Researcher: The target is a gamma-butyrobetaine hydroxylase-like N-terminal domain-containing protein from Planctomycetota: MNTNTPKVITKSDPARISIAWADGQSSSYSAAELRRICPCAHCVDELTGRKLLDPKTVPQDLLHRQVRLVGRYALRIEFSDGHQTGLYQFDFLRSHAPVDSAPTSGGTSQDQ

The starting design is a 76-residue minibinder: SRRRKRRFVRLLREFLEENFPGDEEYYDDENLRSFADGALELYREDPRSLRIFLRRLFGGYFRNFRRYMRDPFRDF

Computed backbone of the complex, before any changes:
């Protein structure tokens, strides 16, 4: 069984998405956190993988406006700023859980 | 169009059966139509973002996906 299979996706709070995974673990994301890690071609350079999005431009009161399944593979998320080009694979979501997403405790993207 | 979506779903099923055998829940009509809806919609808005997603999703099998679709970034 793939441990990154979602069992329950909760989106009733427009500021958050939560996922209960098949392996019993859970992940929770604010809409702003998801926007900052958006993997689309406007936010990430396809060739180098560098972030093109400046995280300071993402409002902290951002909301998701629409969240839809794309097969059993991903969520497509439209945000209150109109951004809607990100497809978030479940493996990507699991590995980028914001509370303890990095080997170091650098979840706020303070890379200086 | 509805014709293009049906063709895309048929080709997607063939691709998945060939390259990811043994997981029948990914071949059901609901999964395939949901994927096709999301992929075709994103392709119309931003084909580069769809390409990034497909490369990550299919990994090394992305070249096979392109063969099934022949020109997936033009025909979506």
């Amino acid at each position: 069984m793939n441990t990154n299979t979602p069992k329950v996706i909760t989106k009733s709070d427009p500021a958050r998405i939560s996922i209960a995974w098949a392996d019993g673990q859970s992940s929770s994301y604010s809409a702003a956190e998801l926007r900052r890690i958006c993997p689309c071609a406007h936010c990430v350079d396809e060739l180098t993988g560098r972030k093109l999005l400046d995280p300071k431009t993402v409002p902290q009161d951002l909301l998701h406006r629409q969240v839809r399944l794309v097969g059993r593979y991903a969520l497509r998320i439209e945000f209150s700023d109109g951004h809607q080009t990100g497809l978030y694979q479940f493996d990507f979501l699991r590995s980028h859980a914001p509370v303890d997403s990095a080997p170091t405790s650098g979840g706020t993207s303070q890379d200086q | 169009s509805r014709r293009r979506k049906r063709r895309f779903v048929r080709l997607l099923r063939e691709f998945l059966e060939e390259n990811f055998p043994g997981d029948e829940e990914y071949y059901d009509d609901e999964n395939l139509r949901s994927f096709a809806d999301g992929a075709l919609e994103l392709y119309r808005e931003d084909p580069r973002s769809l390409r990034i997603f497909l490369r990550r999703l299919f990994g090394g099998y992305f070249r096979n996906f392109r063969r099934y679709m022949r020109d997936p970034f033009r025909d979506f």

Where do they meet?

Modeller: The binder's second and third helices cover a largely hydrophobic patch around target Tyr73, Ala74 and Leu87, and reach the target loop from Pro39 to Glu46. Acidic binder residues pair with target Arg68, Arg72 and Arg76. Every structure and binding outcome here is computed, with nothing measured.

Researcher: The first round makes Asp28Thr, in a binder loop. What happens?

Modeller: Computed binding goes up, and this becomes the current lead. Asp28 forms a salt bridge with target Arg72, whereas threonine has no lasting contact. Binder Glu25 and Asn31 also lose hydrogen bonds to that arginine, and binder Tyr26 leaves target Tyr73. These losses don't explain the gain.

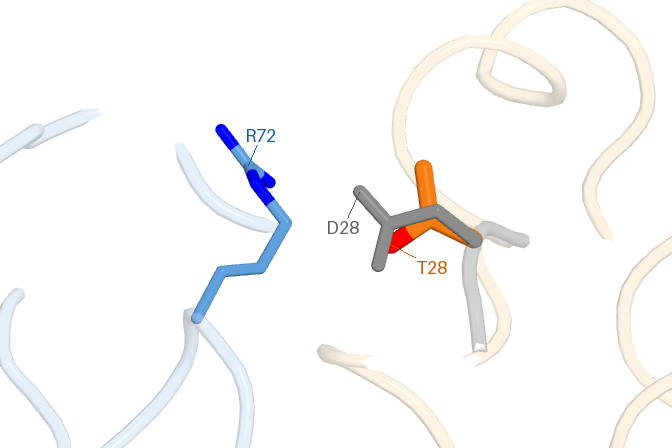
Asp28Thr near target Arg72, with the old side chain gray, the new one orange and the target blue. In every panel, a dashed line is a polar contact in that particular model; the text goes by what most predictions agree on, which may be fewer bonds.

Researcher: What about Ile52Gln, in helix 3?

Modeller: Predicted binding is about the same, so isoleucine stays. Both side chains rest against target Ala41 and Glu46, and glutamine adds hydrogen bonds to the backbone of target Pro39 and Val44. Those bonds may only repay the cost of taking its amide out of water.

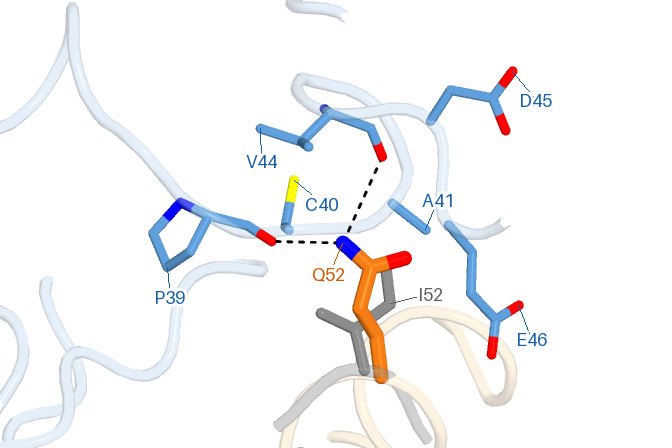
Ile52Gln with target Pro39, Ala41, Val44 and Glu46.

Researcher: And Phe53Leu, one position along?

Modeller: That brings a large predicted loss. Phe53 lies against target Ala74, Leu87 and Gln89, while the leucine variant cannot be placed reliably on the target. Leucine is also hydrophobic, so the ring's size and flat shape probably matter.

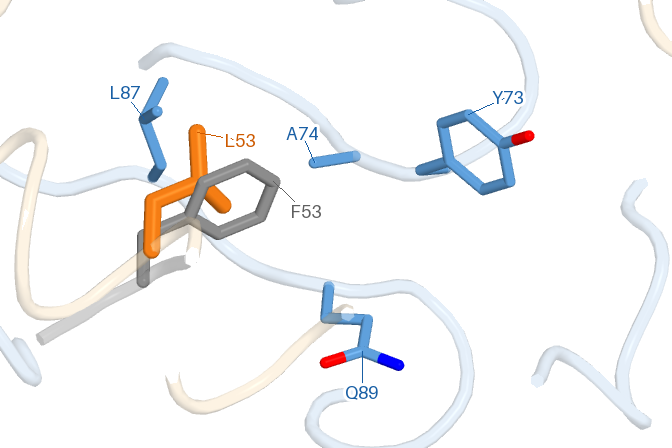
Phe53Leu laid onto the earlier design's pose, with target Tyr73, Ala74, Leu87 and Gln89.

Researcher: How does Asn31Ala fare, in helix 2?

Modeller: It is a poorer predicted binder than the current lead. Asn31 only grazes target Gly71 and Arg72. Alanine settles against that arginine, and binder Glu25 and Tyr26 gain backbone hydrogen bonds to the target, so the contacts offer no clear reason for the drop.

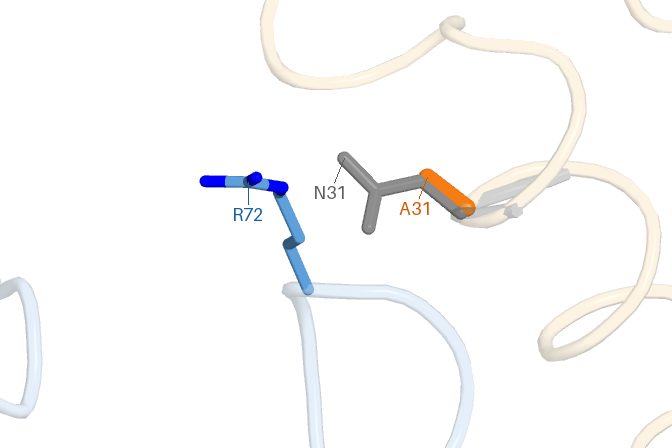
Asn31Ala beside target Arg72.

Researcher: Back in helix 3, what does Ile52Val do?

Modeller: Computed binding holds level, and the substitution isn't kept. The shorter valine still reaches target Glu46 but no longer Ala41, which suggests that this bit of packing contributes little.

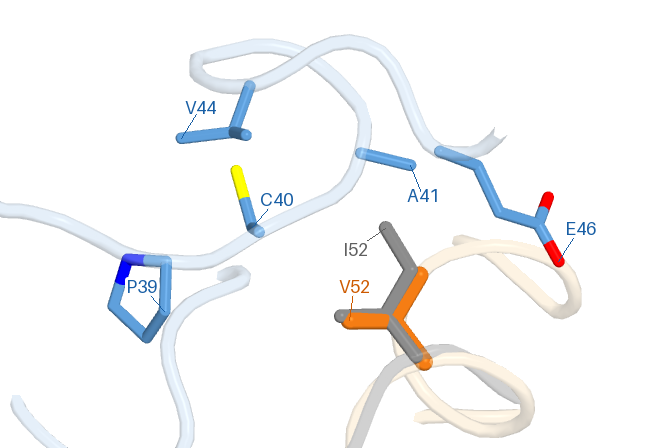
Ile52Val with target Pro39, Ala41, Val44 and Glu46.

Researcher: What comes of Leu16Phe, in helix 1?

Modeller: It is predicted to diminish binding sharply. Leu16 sits at the edge of contact with target Met1 and Tyr73, and phenylalanine presses against both. New hydrogen bonds to the target also appear at binder Asp23, Glu25 and Tyr26. The larger ring may strain the binder's own packing, though the contacts don't establish that.

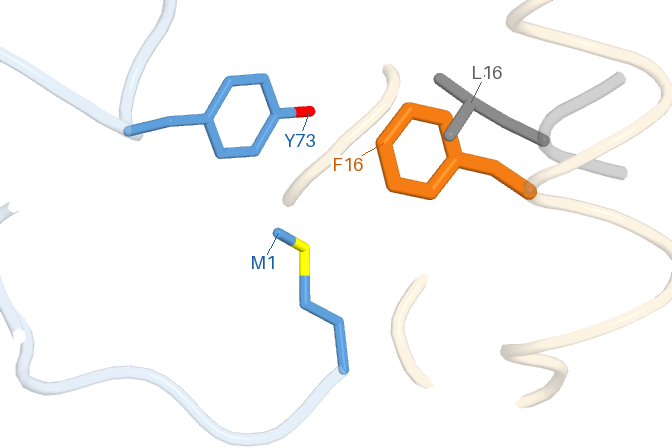
Leu16Phe with target Met1 and Tyr73.

Researcher: And Glu41Asp, in helix 2?

Modeller: There is no real predicted change, so Glu41 remains. Glutamate forms salt bridges with target Arg68 and Arg76, while the shorter aspartate keeps only the one with Arg68. Reaching Arg76 from here appears dispensable.

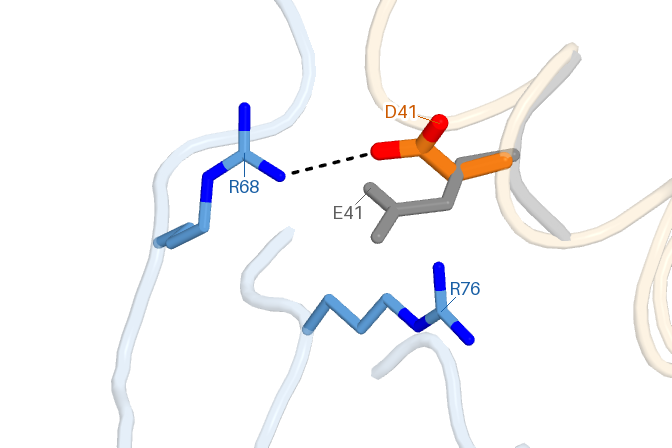
Glu41Asp with target Arg68 and Arg76.

Researcher: How about Leu57Phe, in helix 3?

Modeller: Computed binding goes down steeply. Leucine touches target Met1 and Tyr73, whereas phenylalanine touches Tyr73 and Gln89. Binder Phe20 and Phe58 lose target Met1 as well. The bulkier ring plausibly disrupts the hydrophobic cluster around that methionine, and new contacts from binder Tyr26 and Asn31 don't appear to compensate.

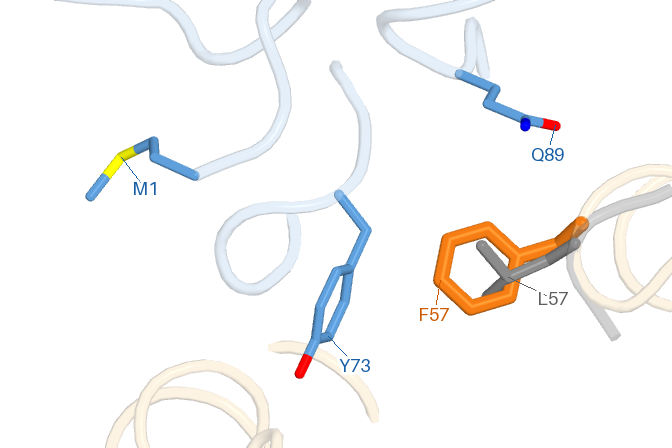
Leu57Phe with target Met1, Tyr73 and Gln89.

Researcher: What does the loop substitution Phe20Ala do?

Modeller: It is far inferior by the score. Phe20 leans on target Met1, while alanine has no stable target partner, and binder Leu57 and Phe58 also part from Met1. Aromatic rings suit methionine's flexible, nonpolar side chain, and this round again suggests that the cluster matters.

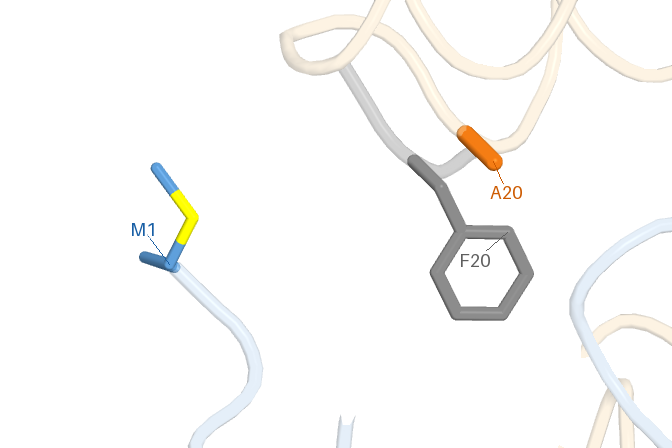
Phe20Ala near target Met1.

Researcher: And Asp71Gly, in the loop near the binder's C-terminus?

Modeller: It is predicted to boost binding, and joins Asp28Thr in the current lead. Neither aspartate nor glycine makes a persistent target contact, although the backbone of binder Leu57 gains a hydrogen bond to target Gln89. The effect seems indirect, perhaps through added backbone freedom or the removal of a charge.

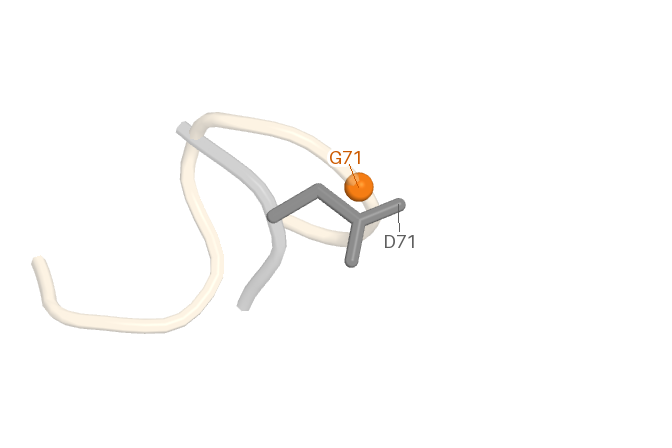
Asp71Gly, with no target residue close enough to be drawn.

Researcher: What happens with Glu45Asn, in helix 2?

Modeller: Predicted binding is essentially unchanged, and glutamate stays. Binder Glu45 forms a salt bridge with target Arg76, hydrogen-bonds to Gln84 and lies against Gln84 and Thr85. The shorter, neutral asparagine merely brushes Arg76 and Gln84. Such polar contacts may bring little net benefit because water competes for them.

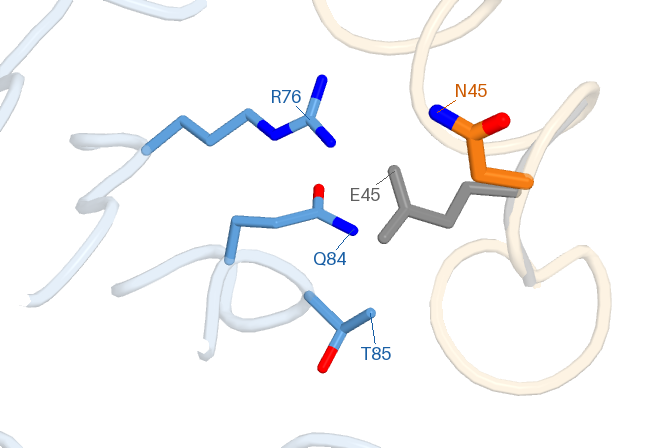
Glu45Asn with target Arg76, Gln84 and Thr85.

Researcher: And Arg56Gln, in helix 3?

Modeller: It roughly ties with the current lead by the score and isn't adopted. Arginine rests on target Phe92, while glutamine just skims target Gln89. The backbone hydrogen bond to Gln89 passes from binder Leu57 to Phe53, so small adjustments may absorb the change.

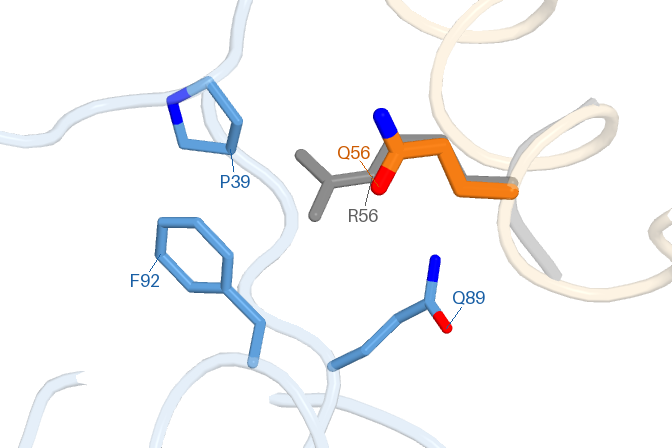
Arg56Gln with target Pro39, Gln89 and Phe92.

Researcher: What about Ser49Glu, earlier in that helix?

Modeller: This one is a predicted loss. Glutamate retains serine's contact with target Cys40 and its hydrogen bond to the Ala41 backbone, and adds packing against target Ala41 and Thr85. Despite some gains elsewhere, binder Leu42 loses target Thr85, binder Glu45 its hydrogen bond to target Gln84, and binder Arg51 its salt bridge with target Glu46. The longer, charged side chain may crowd its neighbours.

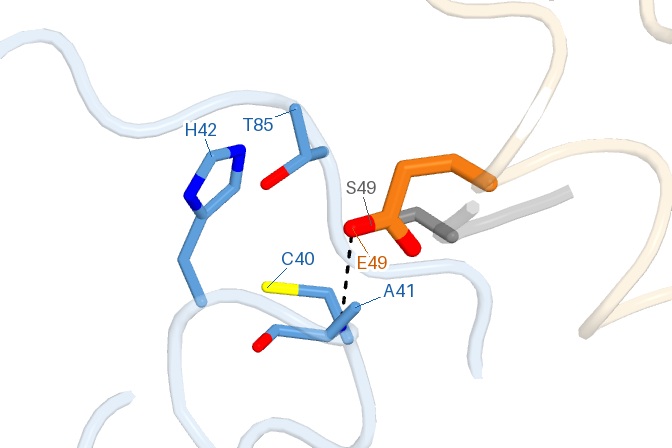
Ser49Glu with target Cys40, Ala41, His42 and Thr85.

Researcher: How does Asn31His do, in helix 2?

Modeller: Computed binding goes down. Histidine lies against target Arg72, which asparagine hardly reaches, and binder Glu45 loses its hydrogen bond to target Gln84. Since the smaller alanine also fares worse, bulk alone is an unlikely cause. Asparagine may instead support the binder's local shape.

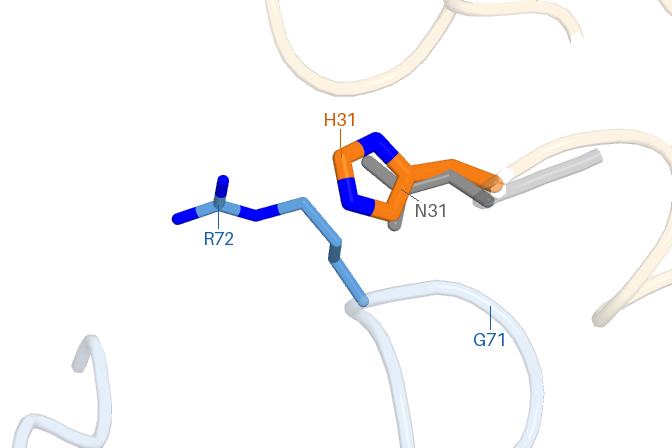
Asn31His with target Gly71 and Arg72.

Researcher: And Tyr26Leu, in the loop before that helix?

Modeller: The variant is a poorer predicted binder. Tyrosine sits against target Arg72, whereas leucine contacts target Met1 and Tyr73. Binder Glu25 gains a salt bridge with that arginine, and binder Asn31 a hydrogen bond to its backbone. Aromatic rings pair well with arginine's flat, charged end, which may be what leucine cannot reproduce.

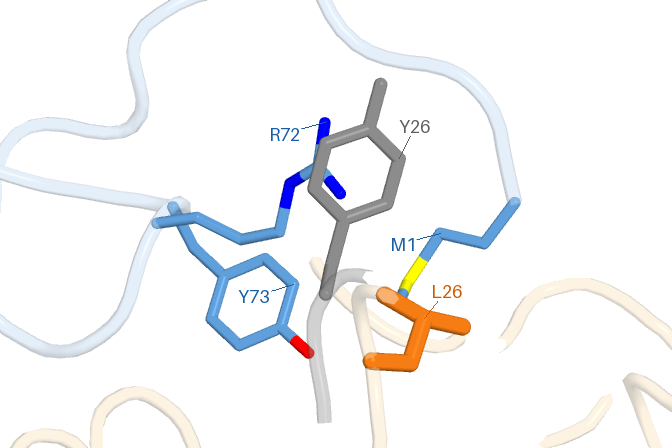
Tyr26Leu with target Met1, Arg72 and Tyr73.

Researcher: What does Phe53Gly do, in helix 3?

Modeller: Predicted binding falls heavily. Glycine removes the side chain that covers target Ala74, Leu87 and Gln89, and no trustworthy arrangement of the complex emerges. Glycine can also weaken a helix, but helix-friendly leucine gives a large loss too, so the missing ring is the likelier shared cause.

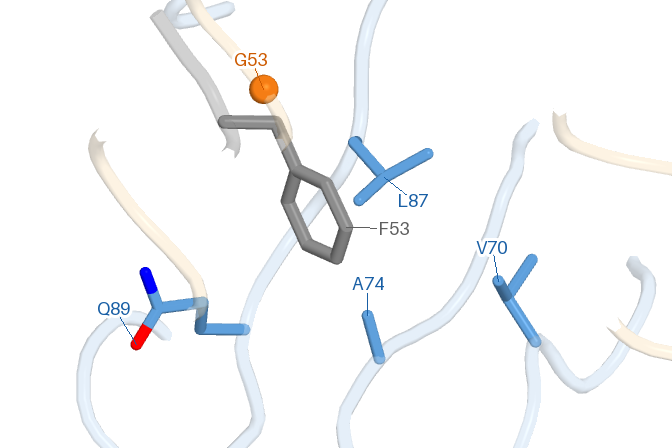
Phe53Gly with target Val70, Ala74, Leu87 and Gln89.

Researcher: Which design is best overall?

Modeller: The one carrying just Asp28Thr and Asp71Gly. It is a far better predicted binder than the start, with a confidently modelled interface: SRRRKRRFVRLLREFLEENFPGDEEYYTDENLRSFADGALELYREDPRSLRIFLRRLFGGYFRNFRRYMRGPFRDF

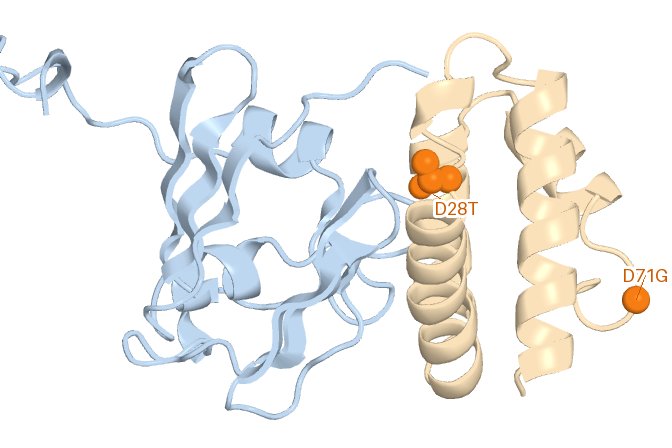
The final complex, with the target pale blue, the binder pale orange, and Asp28Thr and Asp71Gly marked by orange spheres.

Researcher: So what does this target want from a binder?

Modeller: The predictions favor closely fitted hydrophobic contacts. On the binder, that means phenylalanine at 53 over target Ala74, Leu87 and Gln89, phenylalanine at 20 against target Met1, and leucine at 57 against target Met1 and Tyr73. Around these, they prefer tyrosine at 26 beside target Arg72, a small serine at 49 by target Cys40 and Ala41, and asparagine at 31.

Binder positions 41, 45, 52 and 56 tolerate the alternatives tried. At loop positions 28 and 71, threonine and glycine respectively are favored over aspartate, though neither holds a steady target contact.

The predictions argue against shrinking binder Phe20 or Phe53, putting phenylalanine at 16 or 57, or placing glutamate at 49. They also warn against judging a substitution by the contacts it adds, since several variants gain contacts while computed binding goes down.